# Shaping a minibinder for a single-stranded DNA-binding protein

The target is single-stranded DNA-binding protein from Phascolarctobacterium.

Target sequence: MNTIYLEGRLVKEPDIIWTESGICIANFKIAENVYAGKDEEGKPKYEPIFHKCVAFGPEAEKIGNDSKKGRIYKIKGTIIPNNYINKEGKKIYDFKFKAEFIEFGALPKQKTEKQPGKKEQAA

Starting binder: DEEEEAEEAFDEAAARAALEQDEEEDEEEWEQLREMAAYIDKYLAENAGSSGSSGRQQRRSREERYRLISQAFDSFFEYYQERRLQ

Predicted complex (target, then binder):
């Protein structure tokens, strides 16, 4: 038995599926910036760590209704094993977070002076 | 230009890189998700019918169903993992 608290930003739109009996299931990925030592100049370096998460029922419905990339998600749940053998015959020890409680956090910052980041090319 | 610039809005470039990096994993994740949906429904049908639904307690019924779904998830991941280890 385990209990994990996780906080990070939604990376992309969640993958949502509804079972035939009406249960909502959401797959989503959270990005966390973690201190990763120092660069060659001695300055702090941060790297993203990605967490694969799954939610179901009312919590999954909350995620599907939000759909806001970059929002902070605060998750309480459990790690479940997701081990497999890769194409090279090596056993990979992997896991997923089963999110049992989800709280939304800060919205991503938006700057009106910047374009949406789309490159609209005339071609 | 100090530490305050280190706490910033969502970085779209990092998000796009994550998507490109995970393309093959995304297809596996979708396959798992679809199998999970079918498994959960089957698990619920087999266990909800055997649980004897007399009682009027809709609130307790909802809590019990949530627990059953959670158990079905645990069961699914055990099943799916075993299949992939063979």

All structures here are computed, not measured, so read every effect on binding as a prediction.

## The two helices on the target's strands

The first design puts aspartate in place of the binder's Leu33, leucine in place of Ile40 and methionine in place of Phe77, and is predicted to bind worse. Leu33 lies against target Asp15, Ile17, Ile25 and Asn27; aspartate keeps only Ile17 and a hydrogen bond to Asn27. A charge probably suits this partly hydrophobic patch poorly. The starting binder remains the template for further substitutions.

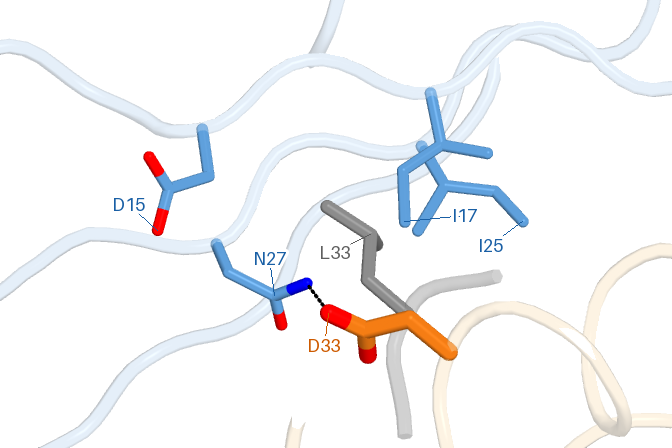
Aspartate in place of Leu33 near target Asp15, Ile17, Ile25 and Asn27, with the old side chain gray, the new one orange and target residues blue. These views use one predicted model apiece and draw its polar contacts as dashes; the text counts only contacts that most of the models share.

Serine in place of Glu29, asparagine in place of both Gln32 and Arg84, and isoleucine in place of Phe73 are together predicted to be deleterious. The binder shifts, position 29 loses its salt bridges to target Lys52 and Lys96, and position 84 releases target Asn82. New hydrogen bonds apparently do not compensate.

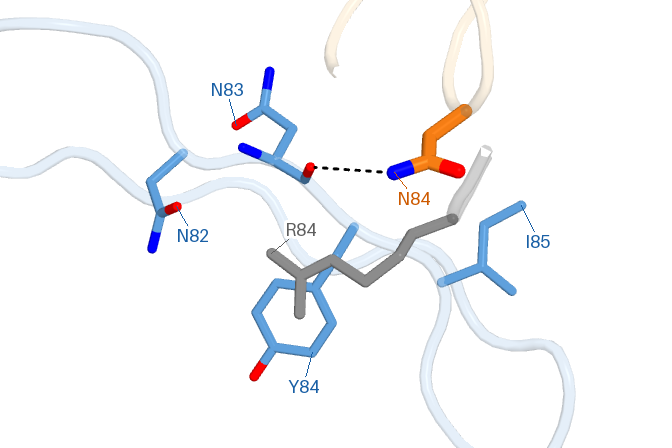
Asparagine in place of Arg84, with target Asn82, Asn83 and Tyr84.

With phenylalanine in place of Leu19, lysine in place of Glu29, arginine in place of Gln32 and alanine in place of Arg65, the design is disfavored by the calculation. Lys29 of the binder pairs with target Asp15, but gives up the original salt bridges and approaches target Lys12. Positive charge plausibly fits badly among the target's lysines.

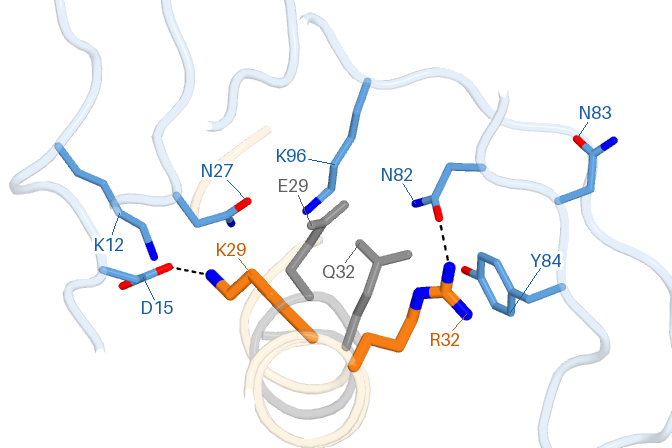
Lysine in place of Glu29 and arginine in place of Gln32, near target Lys12, Asp15, Asn82 and Lys96.

Aspartate in place of Glu8, tyrosine in place of Glu12 and isoleucine in place of Phe73 give a design predicted to bind better. Two previously unengaged positions in the binder's N-terminal loop now reach the target: Asp8 forms a salt bridge with Arg9, and Tyr12 rests on Val11 and Gly70. Ile73 keeps target Phe56 while trading Ile25 and Val54 for Lys98. The loop may supply the gain, though no substitution is tested alone. This design becomes the template.

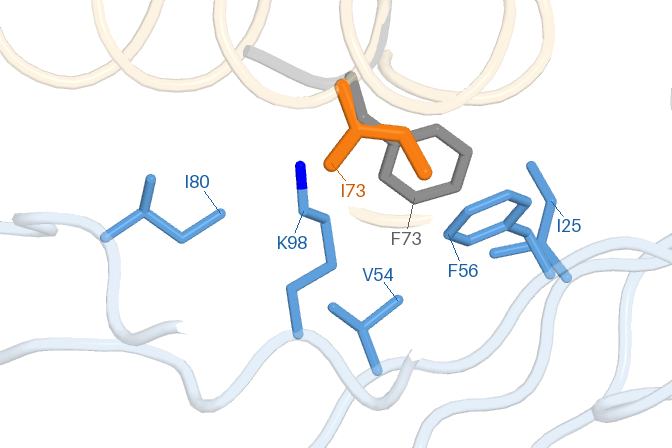
Isoleucine in place of Phe73, with target Ile25, Val54, Phe56 and Lys98.

The calculation disfavors glutamate in place of Asp41, valine in place of Ser70 and tyrosine in place of Leu85. Asp41 hydrogen-bonds to the target's turn from Thr19 to Ser21; the longer glutamate loses the backbone bond to Glu20 and nears that residue's negative charge. Val70 has no hydroxyl for target Lys98, and Tyr85 exchanges a broad patch for target Ile85 alone.

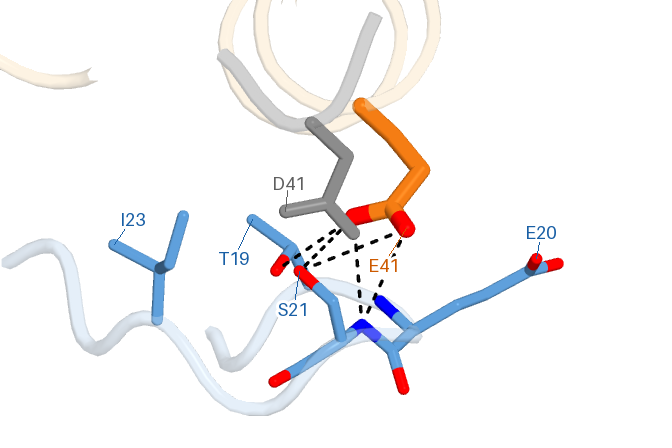
Glutamate in place of Asp41, beside target Thr19, Glu20 and Ser21.

Phenylalanine in place of Glu7, alanine in place of Glu25, histidine in place of Tyr66 and lysine in place of Arg84 are predicted to be neutral. The salt bridge from position 25 to target Lys52 disappears, but His66 still covers target Phe56, and Lys84 stays on target Tyr84. These retained contacts may explain the tolerance. The template is unchanged.

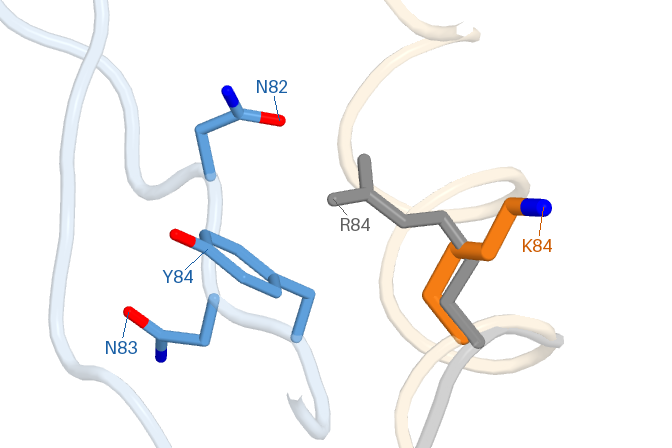
Lysine in place of Arg84, with target Asn82, Asn83 and Tyr84.

A design with leucine in place of Phe10, lysine in place of Gln32 and tyrosine in place of Gln81 is predicted to bind worse. Position 10 lets go of target Ala31, Asn33 and Pro48, and position 32 of target Lys96. Tyr81 touches target Asn83 without glutamine's hydrogen bonds, so both packing and polar contacts suffer.

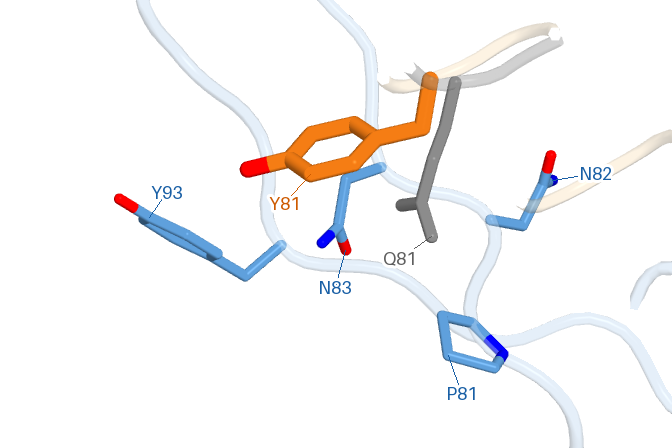
Tyrosine in place of Gln81, near target Pro81, Asn82 and Asn83.

Next come aspartate in place of Glu29, alanine in place of Ile69, glycine in place of Ser70 and serine in place of Gln81, a set predicted to be deleterious. The shorter Asp29 no longer pairs with target Lys52, and binder positions 66 and 70 both leave target Phe56, which may be costly. Ser81 retains a bond to the backbone of target Asn83.

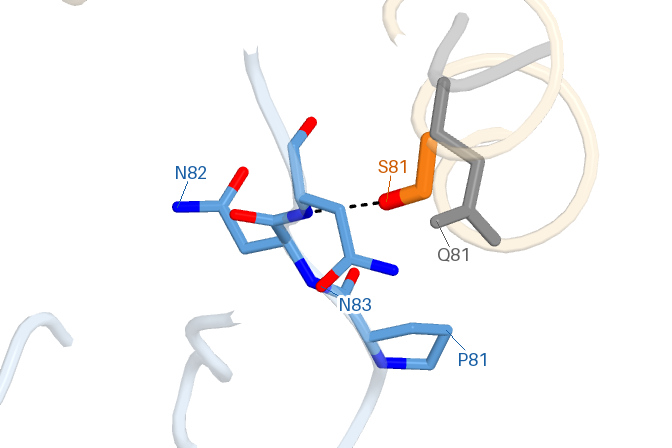
Serine in place of Gln81, with target Pro81, Asn82 and Asn83.

Glutamine in place of both Glu29 and Ile40, with phenylalanine in place of Arg34, is strongly disfavored by the calculation. Uncharged Gln29 replaces salt bridges to target Lys29 and Lys52 with a hydrogen bond to Lys96. Phe34 stays on target Ile17, while Gln40 sets a polar group against target Ile25. Lost charge pairing and poorer hydrophobic packing could both contribute.

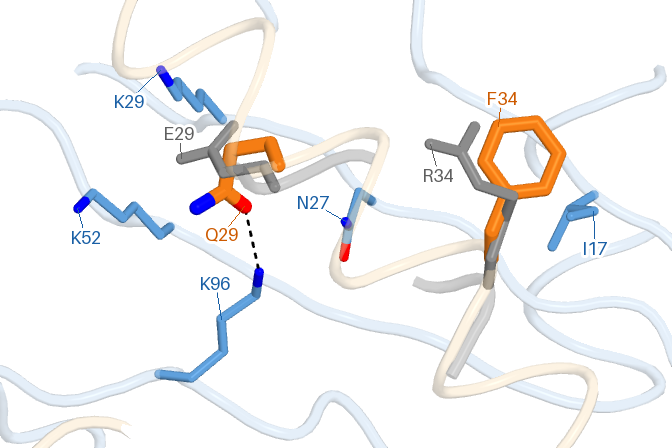
Glutamine in place of Glu29 and phenylalanine in place of Arg34, with target Ile17, Lys29, Lys52 and Lys96.

## The N-terminal loop and the end of the second helix

With isoleucine in place of Ala6, tryptophan in place of Asp8 and arginine in place of Ile73, the binder is predicted to bind far worse. Trp8 forfeits the salt bridge to target Arg9, and neither it nor Ile6 finds a stable partner. Arg73 brings charge to target Phe56 and loses contact with Lys98, probably a poor exchange for a hydrophobic side chain.

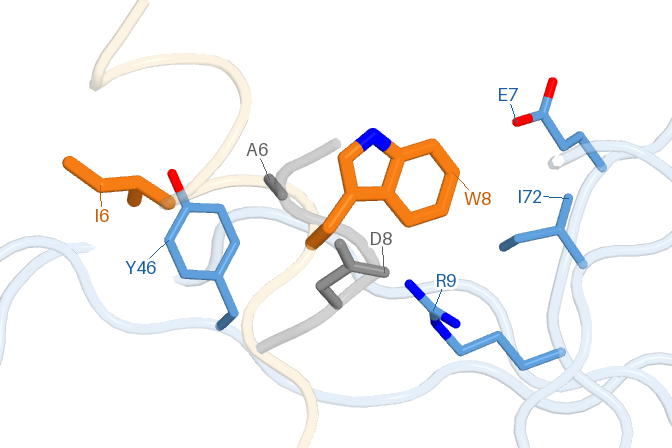
Tryptophan in place of Asp8 and isoleucine in place of Ala6, with the old binder overlaid on the new pose, near target Glu7, Arg9 and Tyr46.

Histidine in place of Glu7, tyrosine in place of Ala9 and threonine in place of Arg16 are predicted to be neutral, and the template stays. Position 7 contributes little either way. Tyr9 adds a bond from its backbone to target Asn33, perhaps offsetting Thr16's looser contact with target Val11.

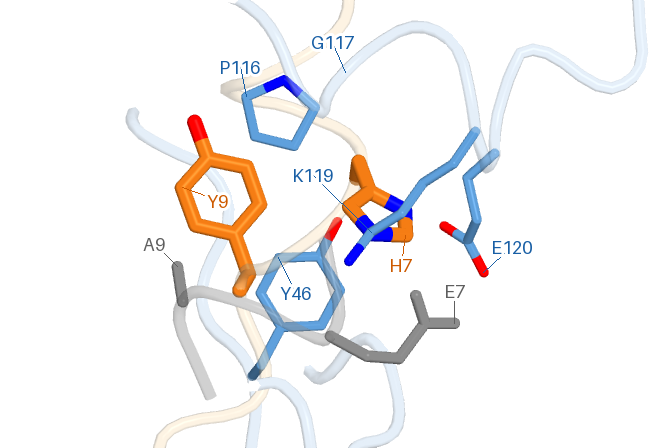
Histidine in place of Glu7 and tyrosine in place of Ala9, with the old binder overlaid on the new pose, and target Tyr46, Pro116 and Lys119.

Alanine in place of both Glu4 and Phe77, glycine in place of Ala9 and serine in place of Gln81 are predicted to be beneficial. Ser81 now hydrogen-bonds along the backbone of target Pro81, Asn82 and Asn83, while Ala77 sits on target Ile80 and Pro81. Serine did not bond so widely when Phe77 was present, suggesting that the small pair lets the helix settle closer. In the binder's loop, Asp8 gains a backbone bond to target Lys109, and Tyr12 reaches target Asn33 and Pro48. This design is the new template.

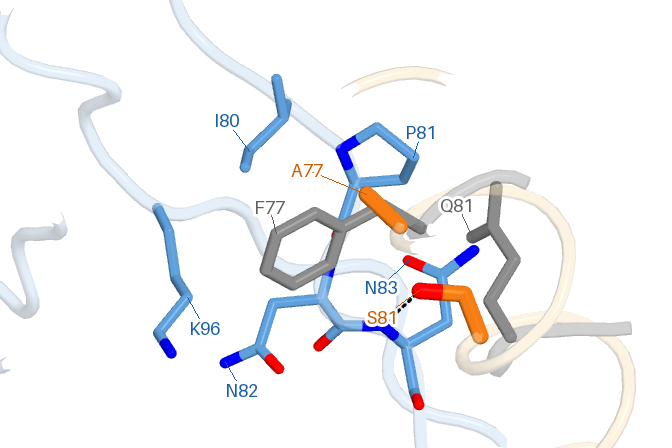
Serine in place of Gln81 and alanine in place of Phe77, with target Ile80, Pro81, Asn82 and Asn83.

The calculation disfavors glutamine in place of Phe10, methionine in place of both Leu19 and Ser81, and phenylalanine in place of Leu85. The binder shifts, and Met81 cannot reproduce serine's hydrogen bonds. Phe10 had nestled among target Arg9, Lys69, Gly70 and Pro108, whereas glutamine only grazes target Asn33.

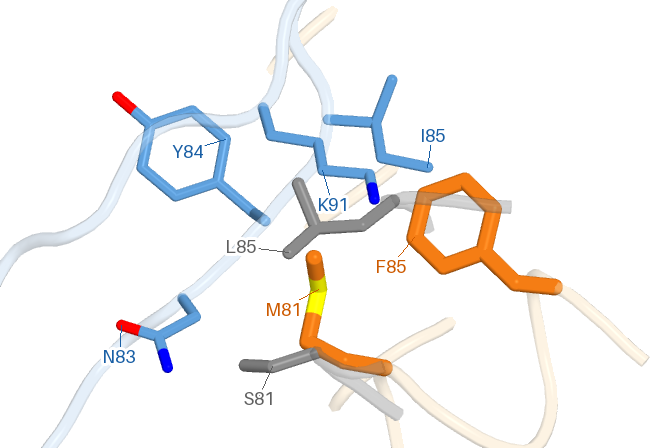
Methionine in place of Ser81 and phenylalanine in place of Leu85, with the old binder overlaid on the new pose, near target Asn83, Tyr84, Ile85 and Lys91.

Aspartate in place of Glu3, leucine in place of Phe10 and glutamate in place of Ser70 yield a design predicted to bind worse. Leu10 moves toward target Ala31 and Asn33, and Asp8 and Tyr12 lose their recently gained contacts. Glu70 drops the bonds to target Lys98 and approaches target Glu100, a likely repulsion.

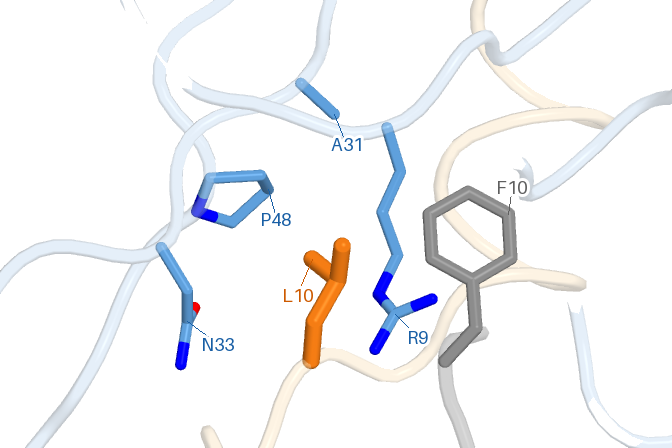
Leucine in place of Phe10, with the old binder overlaid on the new pose, near target Arg9, Ala31 and Asn33.

## The edges of the hydrophobic core

Glycine in place of Asp8, arginine in place of Tyr66 and tryptophan in place of Ile69 are predicted to be deleterious. The salt bridge to target Arg9 vanishes, and Arg66 only brushes target Phe56. Trp69 extends its packing to target Gly57, apparently too little to repay those losses.

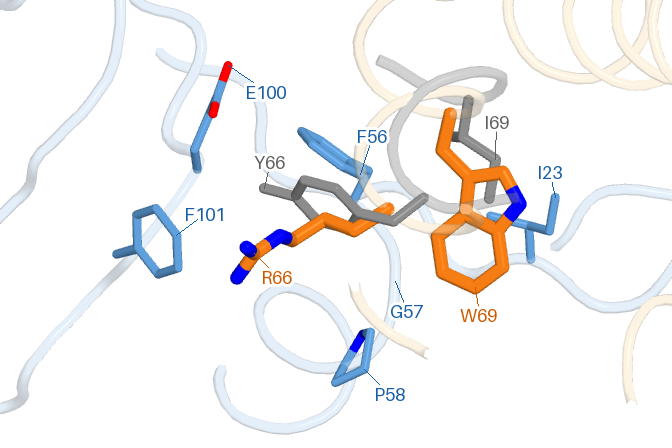
Tryptophan in place of Ile69 and arginine in place of Tyr66, with target Ile23, Phe56 and Gly57.

A design carrying glutamine in place of Arg16, tyrosine in place of Gln32 and glycine in place of Asp41 is predicted to bind much worse. Glycine erases the hydrogen bonds to the target's Thr19 to Ser21 turn, a likely anchor, and the binder shifts. Gln16 leaves target Pro48 and Phe50, while Tyr32 trades a bond to target Lys96 for packing around Asn83.

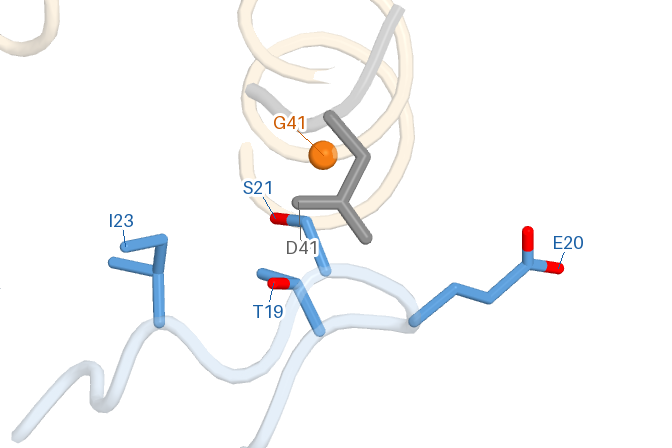
Glycine in place of Asp41, beside target Thr19, Glu20 and Ser21.

## The ends of the interface

With alanine in place of Glu3, glutamine in place of Phe10, isoleucine in place of Leu19 and glutamate in place of Arg84, the design is disfavored by the calculation. The binder shifts, Gln10 moves to target Tyr46, and Ile19 loses target Lys29 and Phe50. The loop seems to need its original hydrophobic shapes, although Glu84 also gives up a bond to target Asn82.

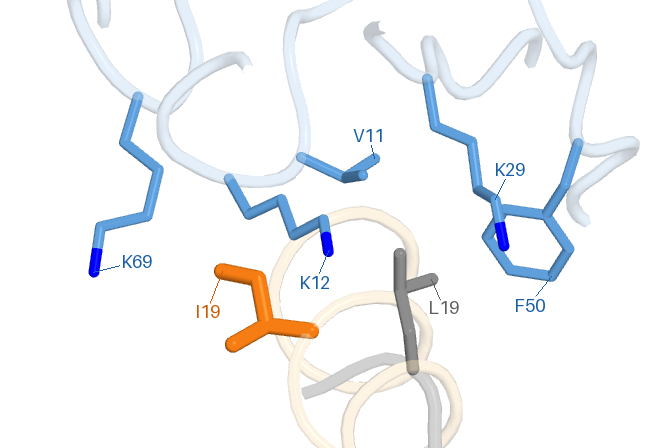
Isoleucine in place of Leu19, with the old binder overlaid on the new pose, near target Val11, Lys29, Phe50 and Lys69.

Glycine in place of Ser70, glutamine in place of Arg84 and methionine in place of Leu85 are predicted to be neutral. Flexible Met85 preserves leucine's packing on target Asn83, Tyr84, Lys91 and Tyr93, and Gly70 keeps its backbone bond to target Lys98. The side-chain hydrogen bonds of Ser70 and Arg84 seem dispensable here. The template stands.

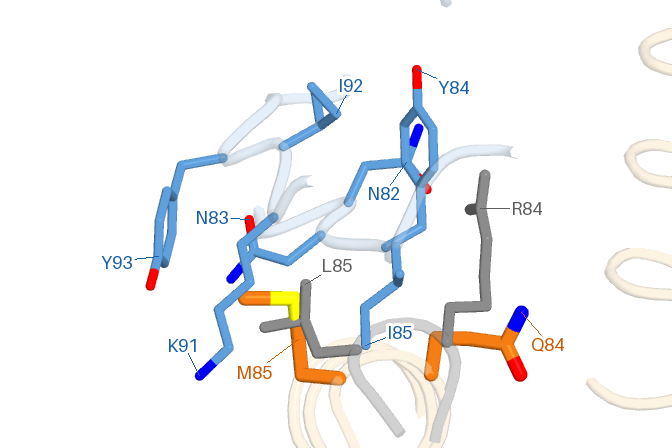
Methionine in place of Leu85 and glutamine in place of Arg84, with target Asn83, Tyr84, Lys91 and Tyr93.

Serine in place of Leu19, asparagine in place of Asp41, phenylalanine in place of Leu44 and glycine in place of Ala77 are predicted to be strongly deleterious. Asn41 holds only Ser21 of the target's turn, Ser19 abandons target Val11 and Phe50, and Gly77 leaves target Ile80. Phe44's firmer contact with target Ile23 apparently cannot offset losses so widely spread.

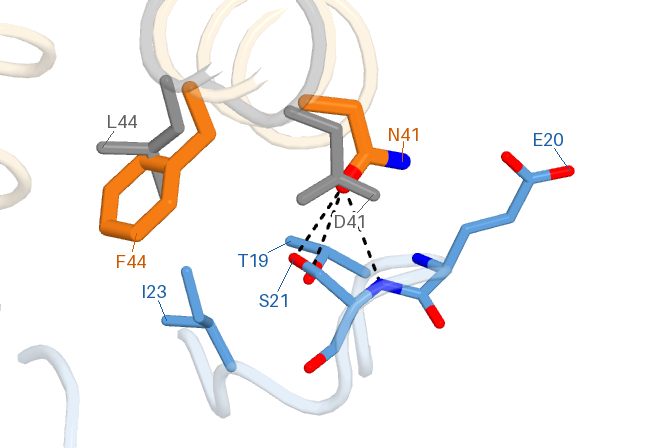
Asparagine in place of Asp41 and phenylalanine in place of Leu44, near target Thr19, Ser21 and Ile23.

## What this target wants

The best design is the last template, with Ala4, Asp8, Gly9, Tyr12, Ile73, Ala77 and Ser81. It is predicted to bind far better than the starting binder, with a confidently modelled interface.

Final binder: DEEAEAEDGFDYAAARAALEQDEEEDEEEWEQLREMAAYIDKYLAENAGSSGSSGRQQRRSREERYRLISQAIDSFAEYYSERRLQ

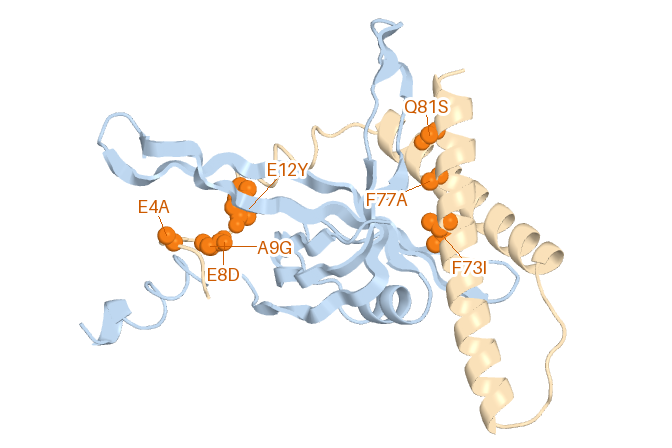
The final complex, with the target pale blue, the binder pale orange and side chains that differ from the start as orange spheres.

Because substitutions come in groups, preferences at single positions are inferences. The predictions favor a hydrophobic center, with binder Leu33, Ile40, Ile69 and Ile73 covering target Ile17, Ile23, Ile25 and Phe56, and a ring at position 66 also on Phe56. Around it they favor Asp41 at the target's Thr19 to Ser21 turn, Glu29 among the target's lysines, and Gln32 bonded to target Lys96.

In the binder's loop, the calculation favors Asp8 against target Arg9, aromatic residues at 10 and 12, and leucine at 19. At the other end, it favors small Ala77 and Ser81 together along target Ile80 to Asn83, with leucine or methionine at 85. Binder positions 7 and 84 appear more tolerant.

The predictions argue against charge at binder positions 33 and 73, glutamate at 70 near target Glu100, bulk at 81, and replacing Asp8, Phe10, Glu29 or Asp41.